# A minibinder on the helical face of an Hpt domain

The starting design was a 67-residue minibinder that lay against a helical face of its target, an Hpt domain-containing protein from Lachnotalea glycerini. Binding was never measured; all structures and outcomes described here were computed predictions.

Target sequence: MYLMNERVKYIFGVKYMEESYKRQLVEIGIEVKNTLERFMNREDLYEKFLVKFLDDKNFILLKKNLEIKNYEEAFINAHTLKGVTANLGLRSLYDPLVFLVEELRQSKFECANYFTILQDRYDELCNVIRENSKLLLTR

Starting design: MKLSKDKKNFVVMQAAILYMEDDDEEFADDIYKYMQVNADGDSPEAIALEKKLYEYAKEKEKERKKQ

Computed backbone of the complex, before any changes:
Amino acid sequence: MYLMNERVKYIFGVKYMEESYKRQLVEIGIEVKNTLERFMNREDLYEKFLVKFLDDKNFILLKKNLEIKNYEEAFINAHTLKGVTANLGLRSLYDPLVFLVEELRQSKFECANYFTILQDRYDELCNVIRENSKLLLTR
Amino acid sequence: MKLSKDKKNFVVMQAAILYMEDDDEEFADDIYKYMQVNADGDSPEAIALEKKLYEYAKEKEKERKKQ
Repeated sequence: MYLMNERVKYIFGVKYMEESYKRQLVEIGIEVKNTLERFMNREDLYEKFLVKFLDDKNFILLKKNLEIKNYEEAFINAHTLKGVTANLGLRSLYDPLVFLVEELRQSKFECANYFTILQDRYDELCNVIRENSKLLLTR
Repeated sequence: MKLSKDKKNFVVMQAAILYMEDDDEEFADDIYKYMQVNADGDSPEAIALEKKLYEYAKEKEKERKKQ
């Protein structure tokens, strides 16, 4: 009685995320299980939304706006990212964003440490998505 | 009190996801935009997207009943 669940998945044509992909996401602090439950266990949609996160310009705009000290726009970028990271279970990004959003709400950017943490975790997540997502791979 | 709003957003998004067609990229963009605005907001954009998601789910439900 082995591999029957894998054959059932294949027979119904349901696109599942590879277990190694899900494991790599968990290893970098992503709340995969809880998020999939919110998405009705539609792994195909969760994978699609992770790819859309790669195309989200708010991180690049946040970085630019912090560099030019446009904290009003930086707040909008960070607040938008906080919303997406909460919905997609991107806990490792969400946590530093909570602090950044509150500083920027007050038109302040006194601790670059939270942005440095966010940058590192953003790059890590994007690399995992690019290397694993079937939606980005061609035949 | 504020937690009840988070639970409402969760239910609306689940309904949209339940009825979403696999290849409806335009509606997938609507859901993604909703994620951008729904976590902490009562903004007009969040409200409009919530209505759009809800009405999409209702329309698809009707289509299933006709089949």

The binder's second helix laid Ile31, Tyr32 and Met35 across a hydrophobic surface formed by target Phe39, Phe49, Phe53, Val84 and Leu88, while its Glu25 and Asp29 faced target lysines. From the binder's first helix, Gln14 and Ile17 met the region around target Met40, and the loops at either end of the second helix added peripheral contacts. Each variant was made from, and compared with, the best design available at that point, called the parent sequence. All edits refer to the binder.

## The second helix and the loop beyond it

The edit p.Asp29Ser was predicted to be neutral. In the second helix, a salt bridge to target Lys52 became a hydrogen bond to the same lysine, and binder Gln14 gained a hydrogen bond to the backbone of target Arg38. An uncharged polar group therefore seemed sufficient here. The parent sequence was retained.

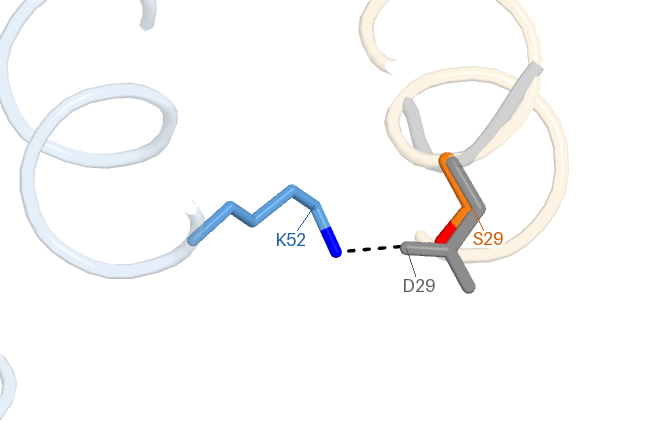
The p.Asp29Ser site beside target Lys52, with the old side chain in gray, the new one in orange and the target residue in blue. The close-ups each come from a single predicted structure, whose polar contacts are dashed; a bond that most other predictions lack is treated as absent in the text.

With p.Ala39Leu, the modelled interface improved. Alanine, in the loop after the second helix, had only grazed target Gly83, whereas leucine rested against both Gly83 and Lys82 of the target. Glycine leaves a helix surface exposed, and the longer side chain probably helped by covering it. This variant became the parent sequence.

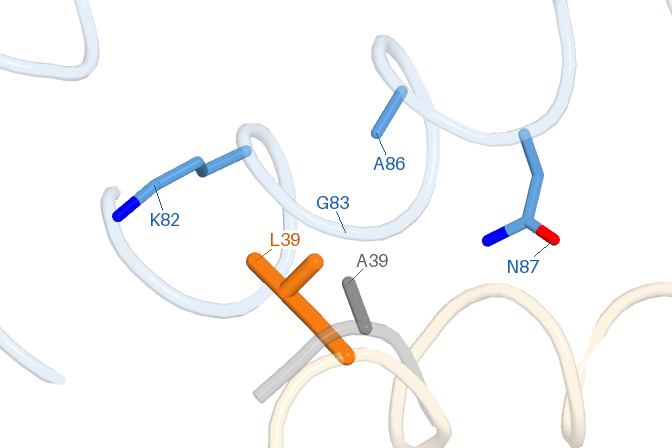
The p.Ala39Leu edit near target Lys82, Gly83, Ala86 and Asn87.

At the same position, p.Leu39Gln scored about level with the new parent sequence. Glutamine kept the contact with target Gly83 but not Lys82, and binder Met20 gained one with target Lys48. Reach thus appeared to matter more than strict hydrophobicity at this site. Leucine was carried forward.

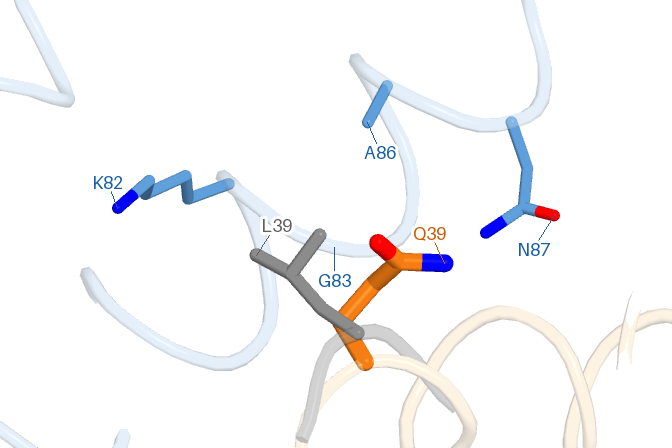
The p.Leu39Gln edit with target Lys82, Gly83, Ala86 and Asn87.

The variant p.Phe10Met + p.Met20Ser + p.Met35Val + p.Asn38Tyr was far less likely to bind, by the model, and was discarded. In the parent sequence, Phe10 had touched target Arg38, Met20 had engaged target Arg42 and Leu45, Met35 had reached the hydrophobic surface, and Asn38 had hydrogen-bonded to target Asn87. The variant could not be placed reliably, so its contacts were unknown. A short, branched valine may have been a poor substitute for Met35, but no edit could be singled out.

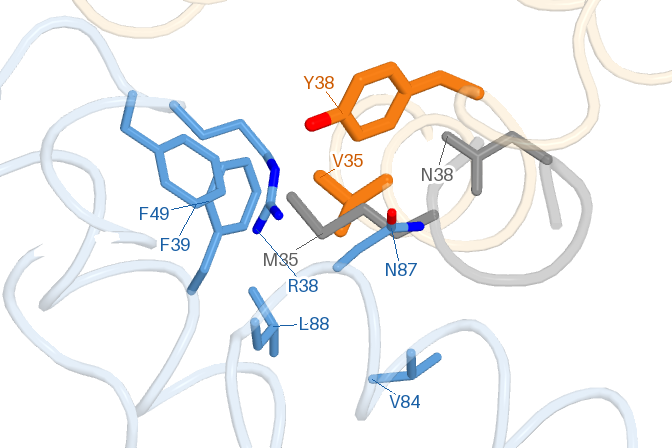
The p.Met35Val + p.Asn38Tyr edits among target residues including Phe39, Phe49 and Asn87.

## Around target Arg42

The modelled interface was about as good with p.Asp22Gln as without it, and the edit was not kept. This aspartate, in the loop before the second helix, had formed a salt bridge with target Arg42 while lying near the like-charged target Asp44. Glutamine instead lay against Asp44 and made a backbone hydrogen bond with target Lys48. Losing an attraction and a repulsion together may have left little net change.

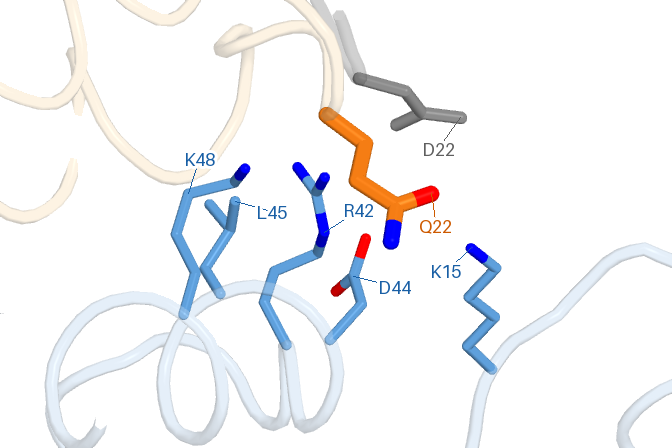
The p.Asp22Gln edit near target Arg42, Asp44, Leu45 and Lys48.

The p.Ile17Asp variant was expected to be a weaker binder and was set aside. From the first helix, isoleucine had nestled among target Phe39, Met40, Arg42 and Leu45. Aspartate gained a salt bridge to Arg42 but gave up Phe39 and Leu45. Binder Met20 and Asp22 also lost their polar bonds to that arginine, and binder Met35 lost contact with target Phe39. The new charge pair apparently could not repay the loss of nonpolar packing and neighbouring interactions.

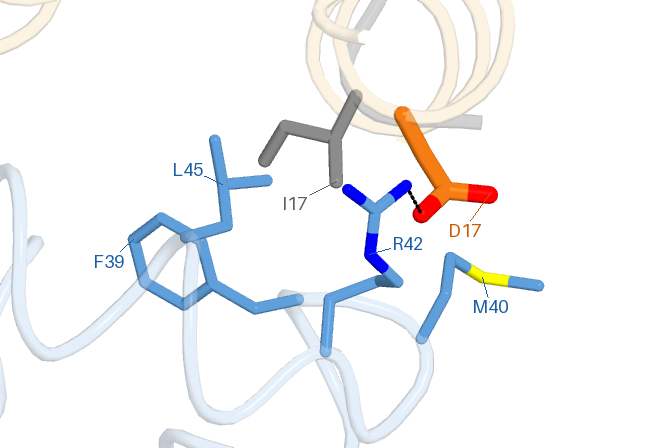
The p.Ile17Asp edit among target Phe39, Met40, Arg42 and Leu45.

## The hydrophobic surface and its borders

The single edit p.Met35Gln was predicted to be strongly deleterious. Methionine had lain against target Phe39, Phe49, Asn87 and Leu88; with glutamine, no dependable arrangement of the complex emerged. Because the two side chains are similar in length, the likely cause was the cost of burying a polar amide in largely nonpolar surroundings. Methionine stayed.

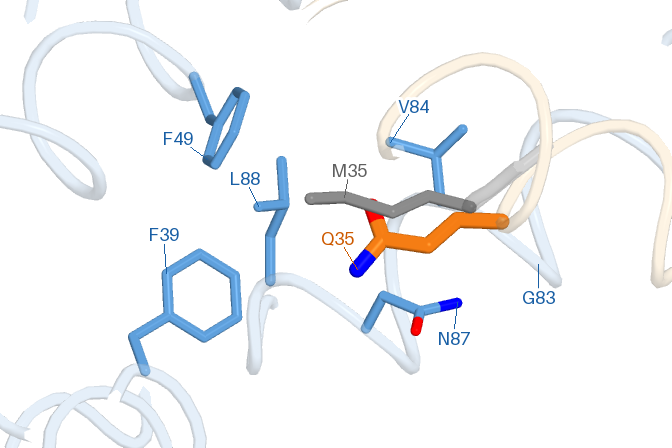
The p.Met35Gln variant laid onto the earlier design's pose, near target Phe39, Phe49, Asn87 and Leu88.

Combining p.Met13Leu + p.Tyr32Trp + p.Asn38Ser + p.Leu39Ala gave a variant that scored far below the parent sequence and had no reliable placement. Binder Tyr32 had contacted target Lys52, Phe53 and Val84 and hydrogen-bonded to target Asp56, a fit that the larger tryptophan might not reproduce. However, the variant also undid the favourable Leu39, shortened the partner of target Asn87 and altered Met13, which had only brushed the target. The cause remained unresolved.

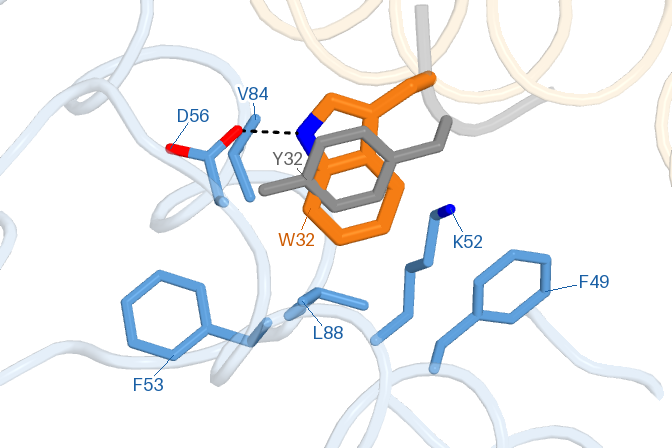
The p.Tyr32Trp edit with target residues including Phe53, Asp56 and Val84.

The modelled interface deteriorated sharply with p.Ile17Tyr + p.Met20Trp + p.Tyr32Leu + p.Leu39Glu, leaving no trustworthy contacts to inspect. Bulky rings replaced binder residues that had fitted against target Leu45, position 32 lost the hydroxyl suited to target Asp56, and a charge entered the loop facing target Lys82 and Gly83. Crowding and lost hydrogen bonding were both plausible, but could not be separated.

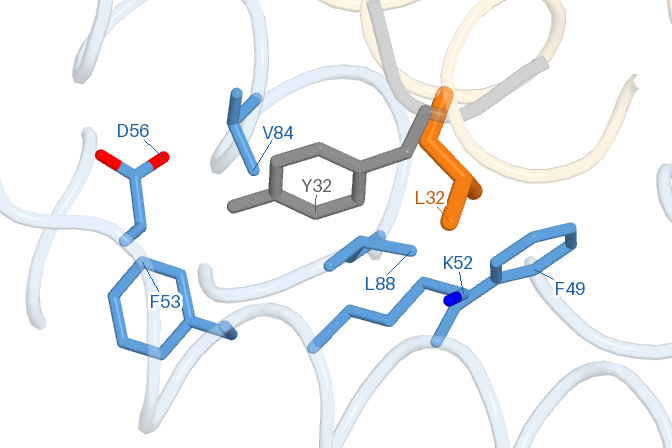
The p.Tyr32Leu edit, with the variant laid onto the earlier design's pose, near target Phe53, Asp56 and Val84.

The variant p.Gln14Glu + p.Asp22Thr + p.Ala28Gln + p.Asn38Leu was expected to be a much weaker binder, and its position on the target was uncertain. Previously, binder Gln14 had touched target Met40, Asp22 had paired with target Arg42, and Ala28 had sat just short of target Lys48, Phe49 and Lys52. Glutamine may have lacked room at position 28, and leucine at 38 offered no side-chain hydrogen bond to target Asn87. Neither explanation was tested alone.

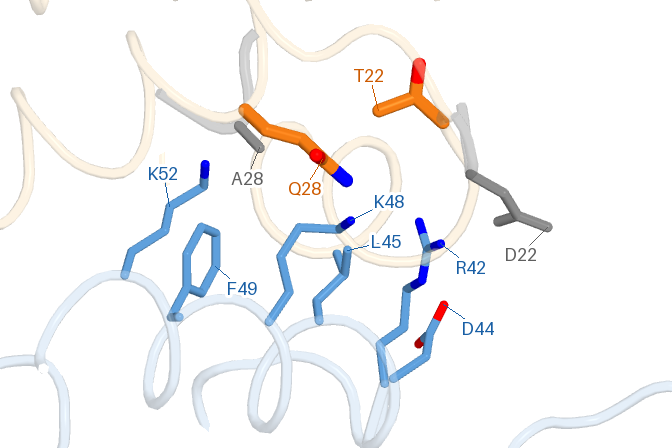
The p.Asp22Thr + p.Ala28Gln edits, with the variant laid onto the earlier design's pose, near target Arg42, Asp44, Lys48 and Phe49.

On its own, p.Met35Trp was predicted to be deleterious. Tryptophan kept methionine's packing partners, also lay against target Val84 and hydrogen-bonded to target Asn87. Farther away, however, binder Ile17 lost its packing against target Arg42 and Leu45, and binder Asp22 lost its salt bridge. The large ring may have shifted the binder, adding contacts along the second helix at the expense of the first. The parent sequence still carried only p.Ala39Leu.

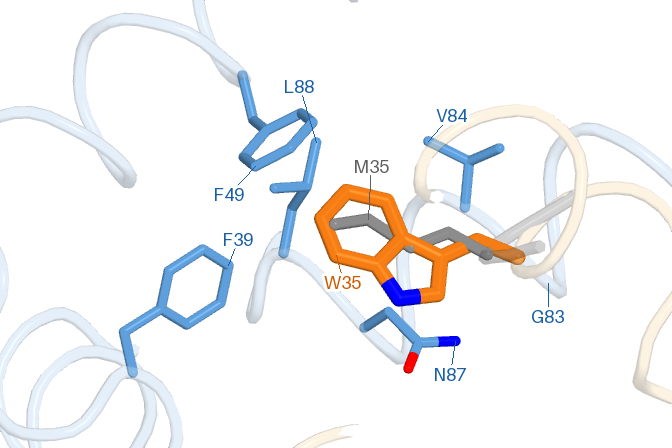
The p.Met35Trp edit among target Phe39, Phe49, Val84, Asn87 and Leu88.

## The first helix and the region around target Lys48

The variant p.Asn9Arg + p.Phe10Ile + p.Asp22Leu + p.Tyr54Leu scored above the parent sequence and replaced it. Leu22 gave up the salt bridge to target Arg42, settled against target Asp44 without charge repulsion and made a backbone hydrogen bond with target Lys48. Binder Met20 and Ala28 gained contact with that lysine, as did Tyr32 with target Phe49. Position 10 lost its contact with target Arg38, while positions 9 and 54 had no steady target contact before or after. Closer seating of the loop was a possible explanation, although glutamine at 22 had made similar contacts without benefit, so the gain could only be assigned to the set.

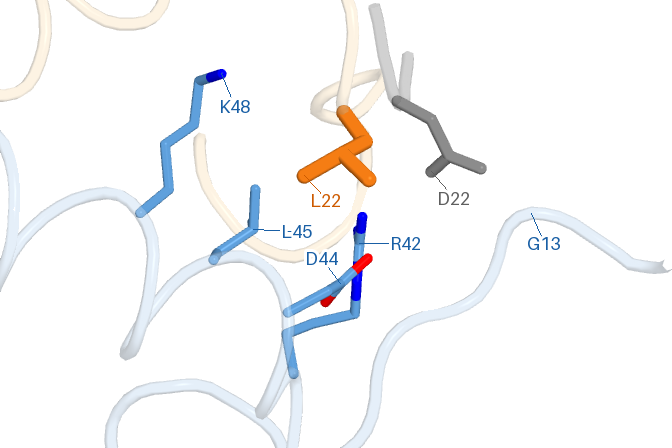
The p.Asp22Leu edit near target Arg42, Asp44, Leu45 and Lys48.

Against this new parent sequence, p.Leu22Gln + p.Ala28His + p.Asp29Phe + p.Gln36Asn was much less likely to bind, by the model, and yielded no credible complex. Histidine added bulk where alanine had fitted against target Lys48 and Phe49, and phenylalanine removed a salt bridge to target Lys52. Asparagine shortened a side chain that had reached target Asp56, Thr80 and Val84. Since glutamine at 22 had been tolerated earlier, suspicion fell mainly on the second-helix edits.

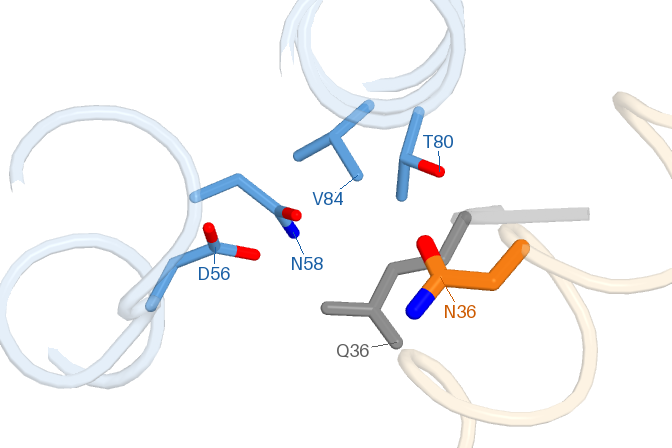
The p.Gln36Asn edit with target Asp56, Asn58, Thr80 and Val84.

The first-helix edit p.Leu18Lys was predicted to be neutral and was not adopted. Leucine had scarcely reached target Arg42, whereas lysine leaned on target Met40. Small gains elsewhere, such as binder Leu22 meeting target Leu45, may have been offset by lost packing of binder Ile17 against target Arg42 and of binder Met20 against target Lys48.

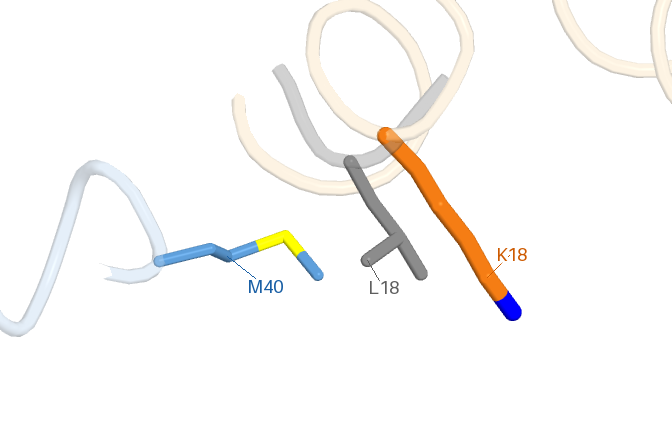
The p.Leu18Lys edit beside target Met40.

With p.Gln14Ile + p.Leu22Ile + p.Ala28Leu + p.Tyr32Lys, the modelled interface deteriorated severely, and the new contacts could not be established. A flexible, charged side chain replaced the ring that had covered target Phe49, Phe53 and Val84, close to the positive target Lys52. This was a plausible liability, but so was enlarging Ala28, and the edits facing target Met40 and Asp44 could also have contributed.

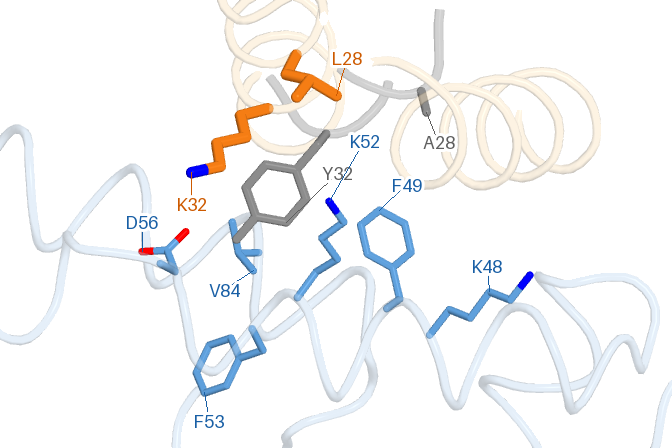
The p.Ala28Leu + p.Tyr32Lys edits near target Lys48, Phe49, Lys52, Phe53 and Asp56.

The p.Val11Ala variant scored about the same as the parent sequence, which was kept. Neither side chain made steady contact with the target from this first-helix position, consistent with the lack of effect. A backbone hydrogen bond between binder Met35 and target Val84 disappeared without evident cost.

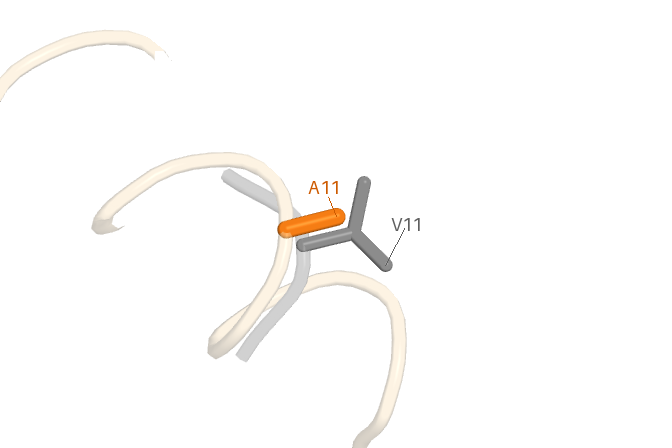
The p.Val11Ala edit, with no target residue close enough to be drawn.

Together, p.Gln14Phe + p.Ile17Lys + p.Glu25Ile + p.Ala28Trp were predicted to be highly deleterious, and the binder could not be positioned with confidence. The edits put a positive charge where isoleucine had met target Phe39 and Arg42, removed the acid that had paired with target Lys48 and Lys52, and introduced large rings at sites facing target Met40 and Phe49. Any of these might have disrupted the fit.

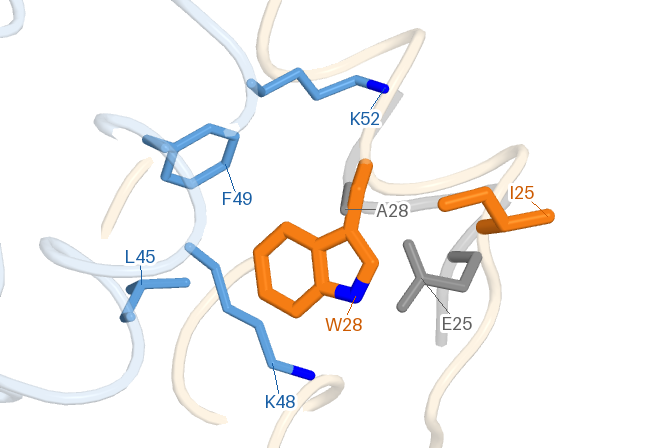
The p.Glu25Ile + p.Ala28Trp edits with target Leu45, Lys48, Phe49 and Lys52.

By the model, p.Leu22Ala was about as likely to bind as the parent sequence, and leucine was retained. Alanine only skimmed target Asp44 and Lys48, both of which leucine had engaged, and binder Ala28 lost its contact with that lysine. Leucine's bulk thus seemed dispensable, a further reason not to credit its packing for the earlier combined gain.

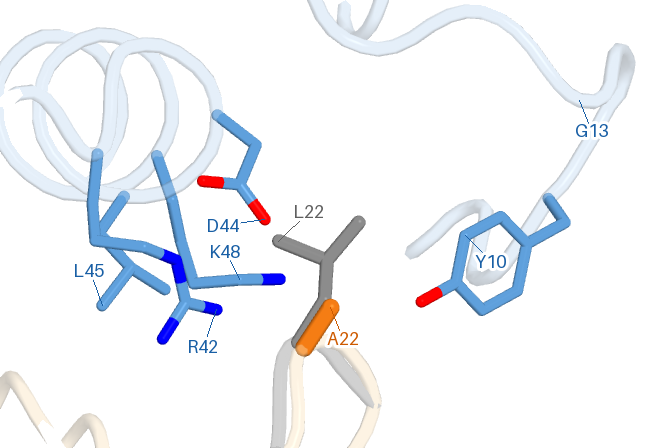
The p.Leu22Ala edit near target Arg42, Asp44, Leu45 and Lys48.

## The interface as a whole

The best design carried p.Asn9Arg + p.Phe10Ile + p.Asp22Leu + p.Ala39Leu + p.Tyr54Leu. It was expected to be a stronger binder than the starting design, and its interface was predicted with confidence.

Final design: MKLSKDKKRIVVMQAAILYMELDDEEFADDIYKYMQVNLDGDSPEAIALEKKLLEYAKEKEKERKKQ

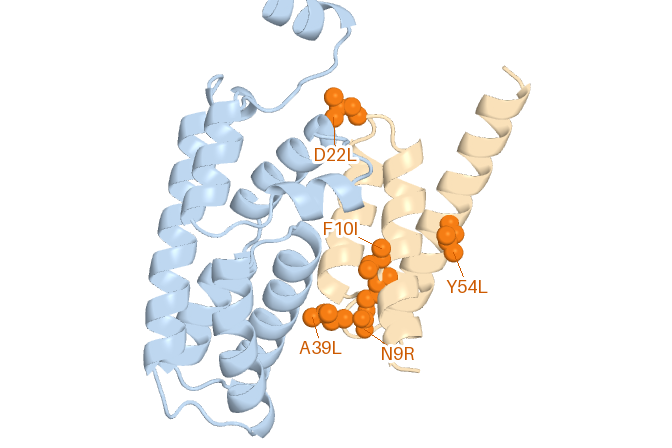
The final complex, with the target in pale blue, the binder in pale orange and side chains that differ from the start as orange spheres.

The predictions favoured an interface carried by binder Ile17, Ile31, Tyr32 and Met35. Single edits gave the clearest support to a nonpolar side chain at 17, against target Phe39 and Leu45, and a flexible, moderately sized hydrophobic one at 35, against target Phe49 and Leu88. Tyrosine at 32 combined ring packing with a hydrogen bond to target Asp56, although it was only replaced alongside other residues, and Ile31 was never varied.

Around this centre, the favoured design kept an acidic Glu25 near the target lysines, a small Ala28, and polar Gln36 and Asn38 facing target Asp56 and Asn87; these preferences also rested on combined edits. Binder position 39 benefited from a side chain long enough to cover target Gly83, with leucine or glutamine serving, while positions 11, 18, 22 and 29 tolerated the single edits tried. The predictions argued against charge at 17, a polar amide or bulky ring at 35 and, more tentatively, added bulk at 28 or replacing several central contact residues at once.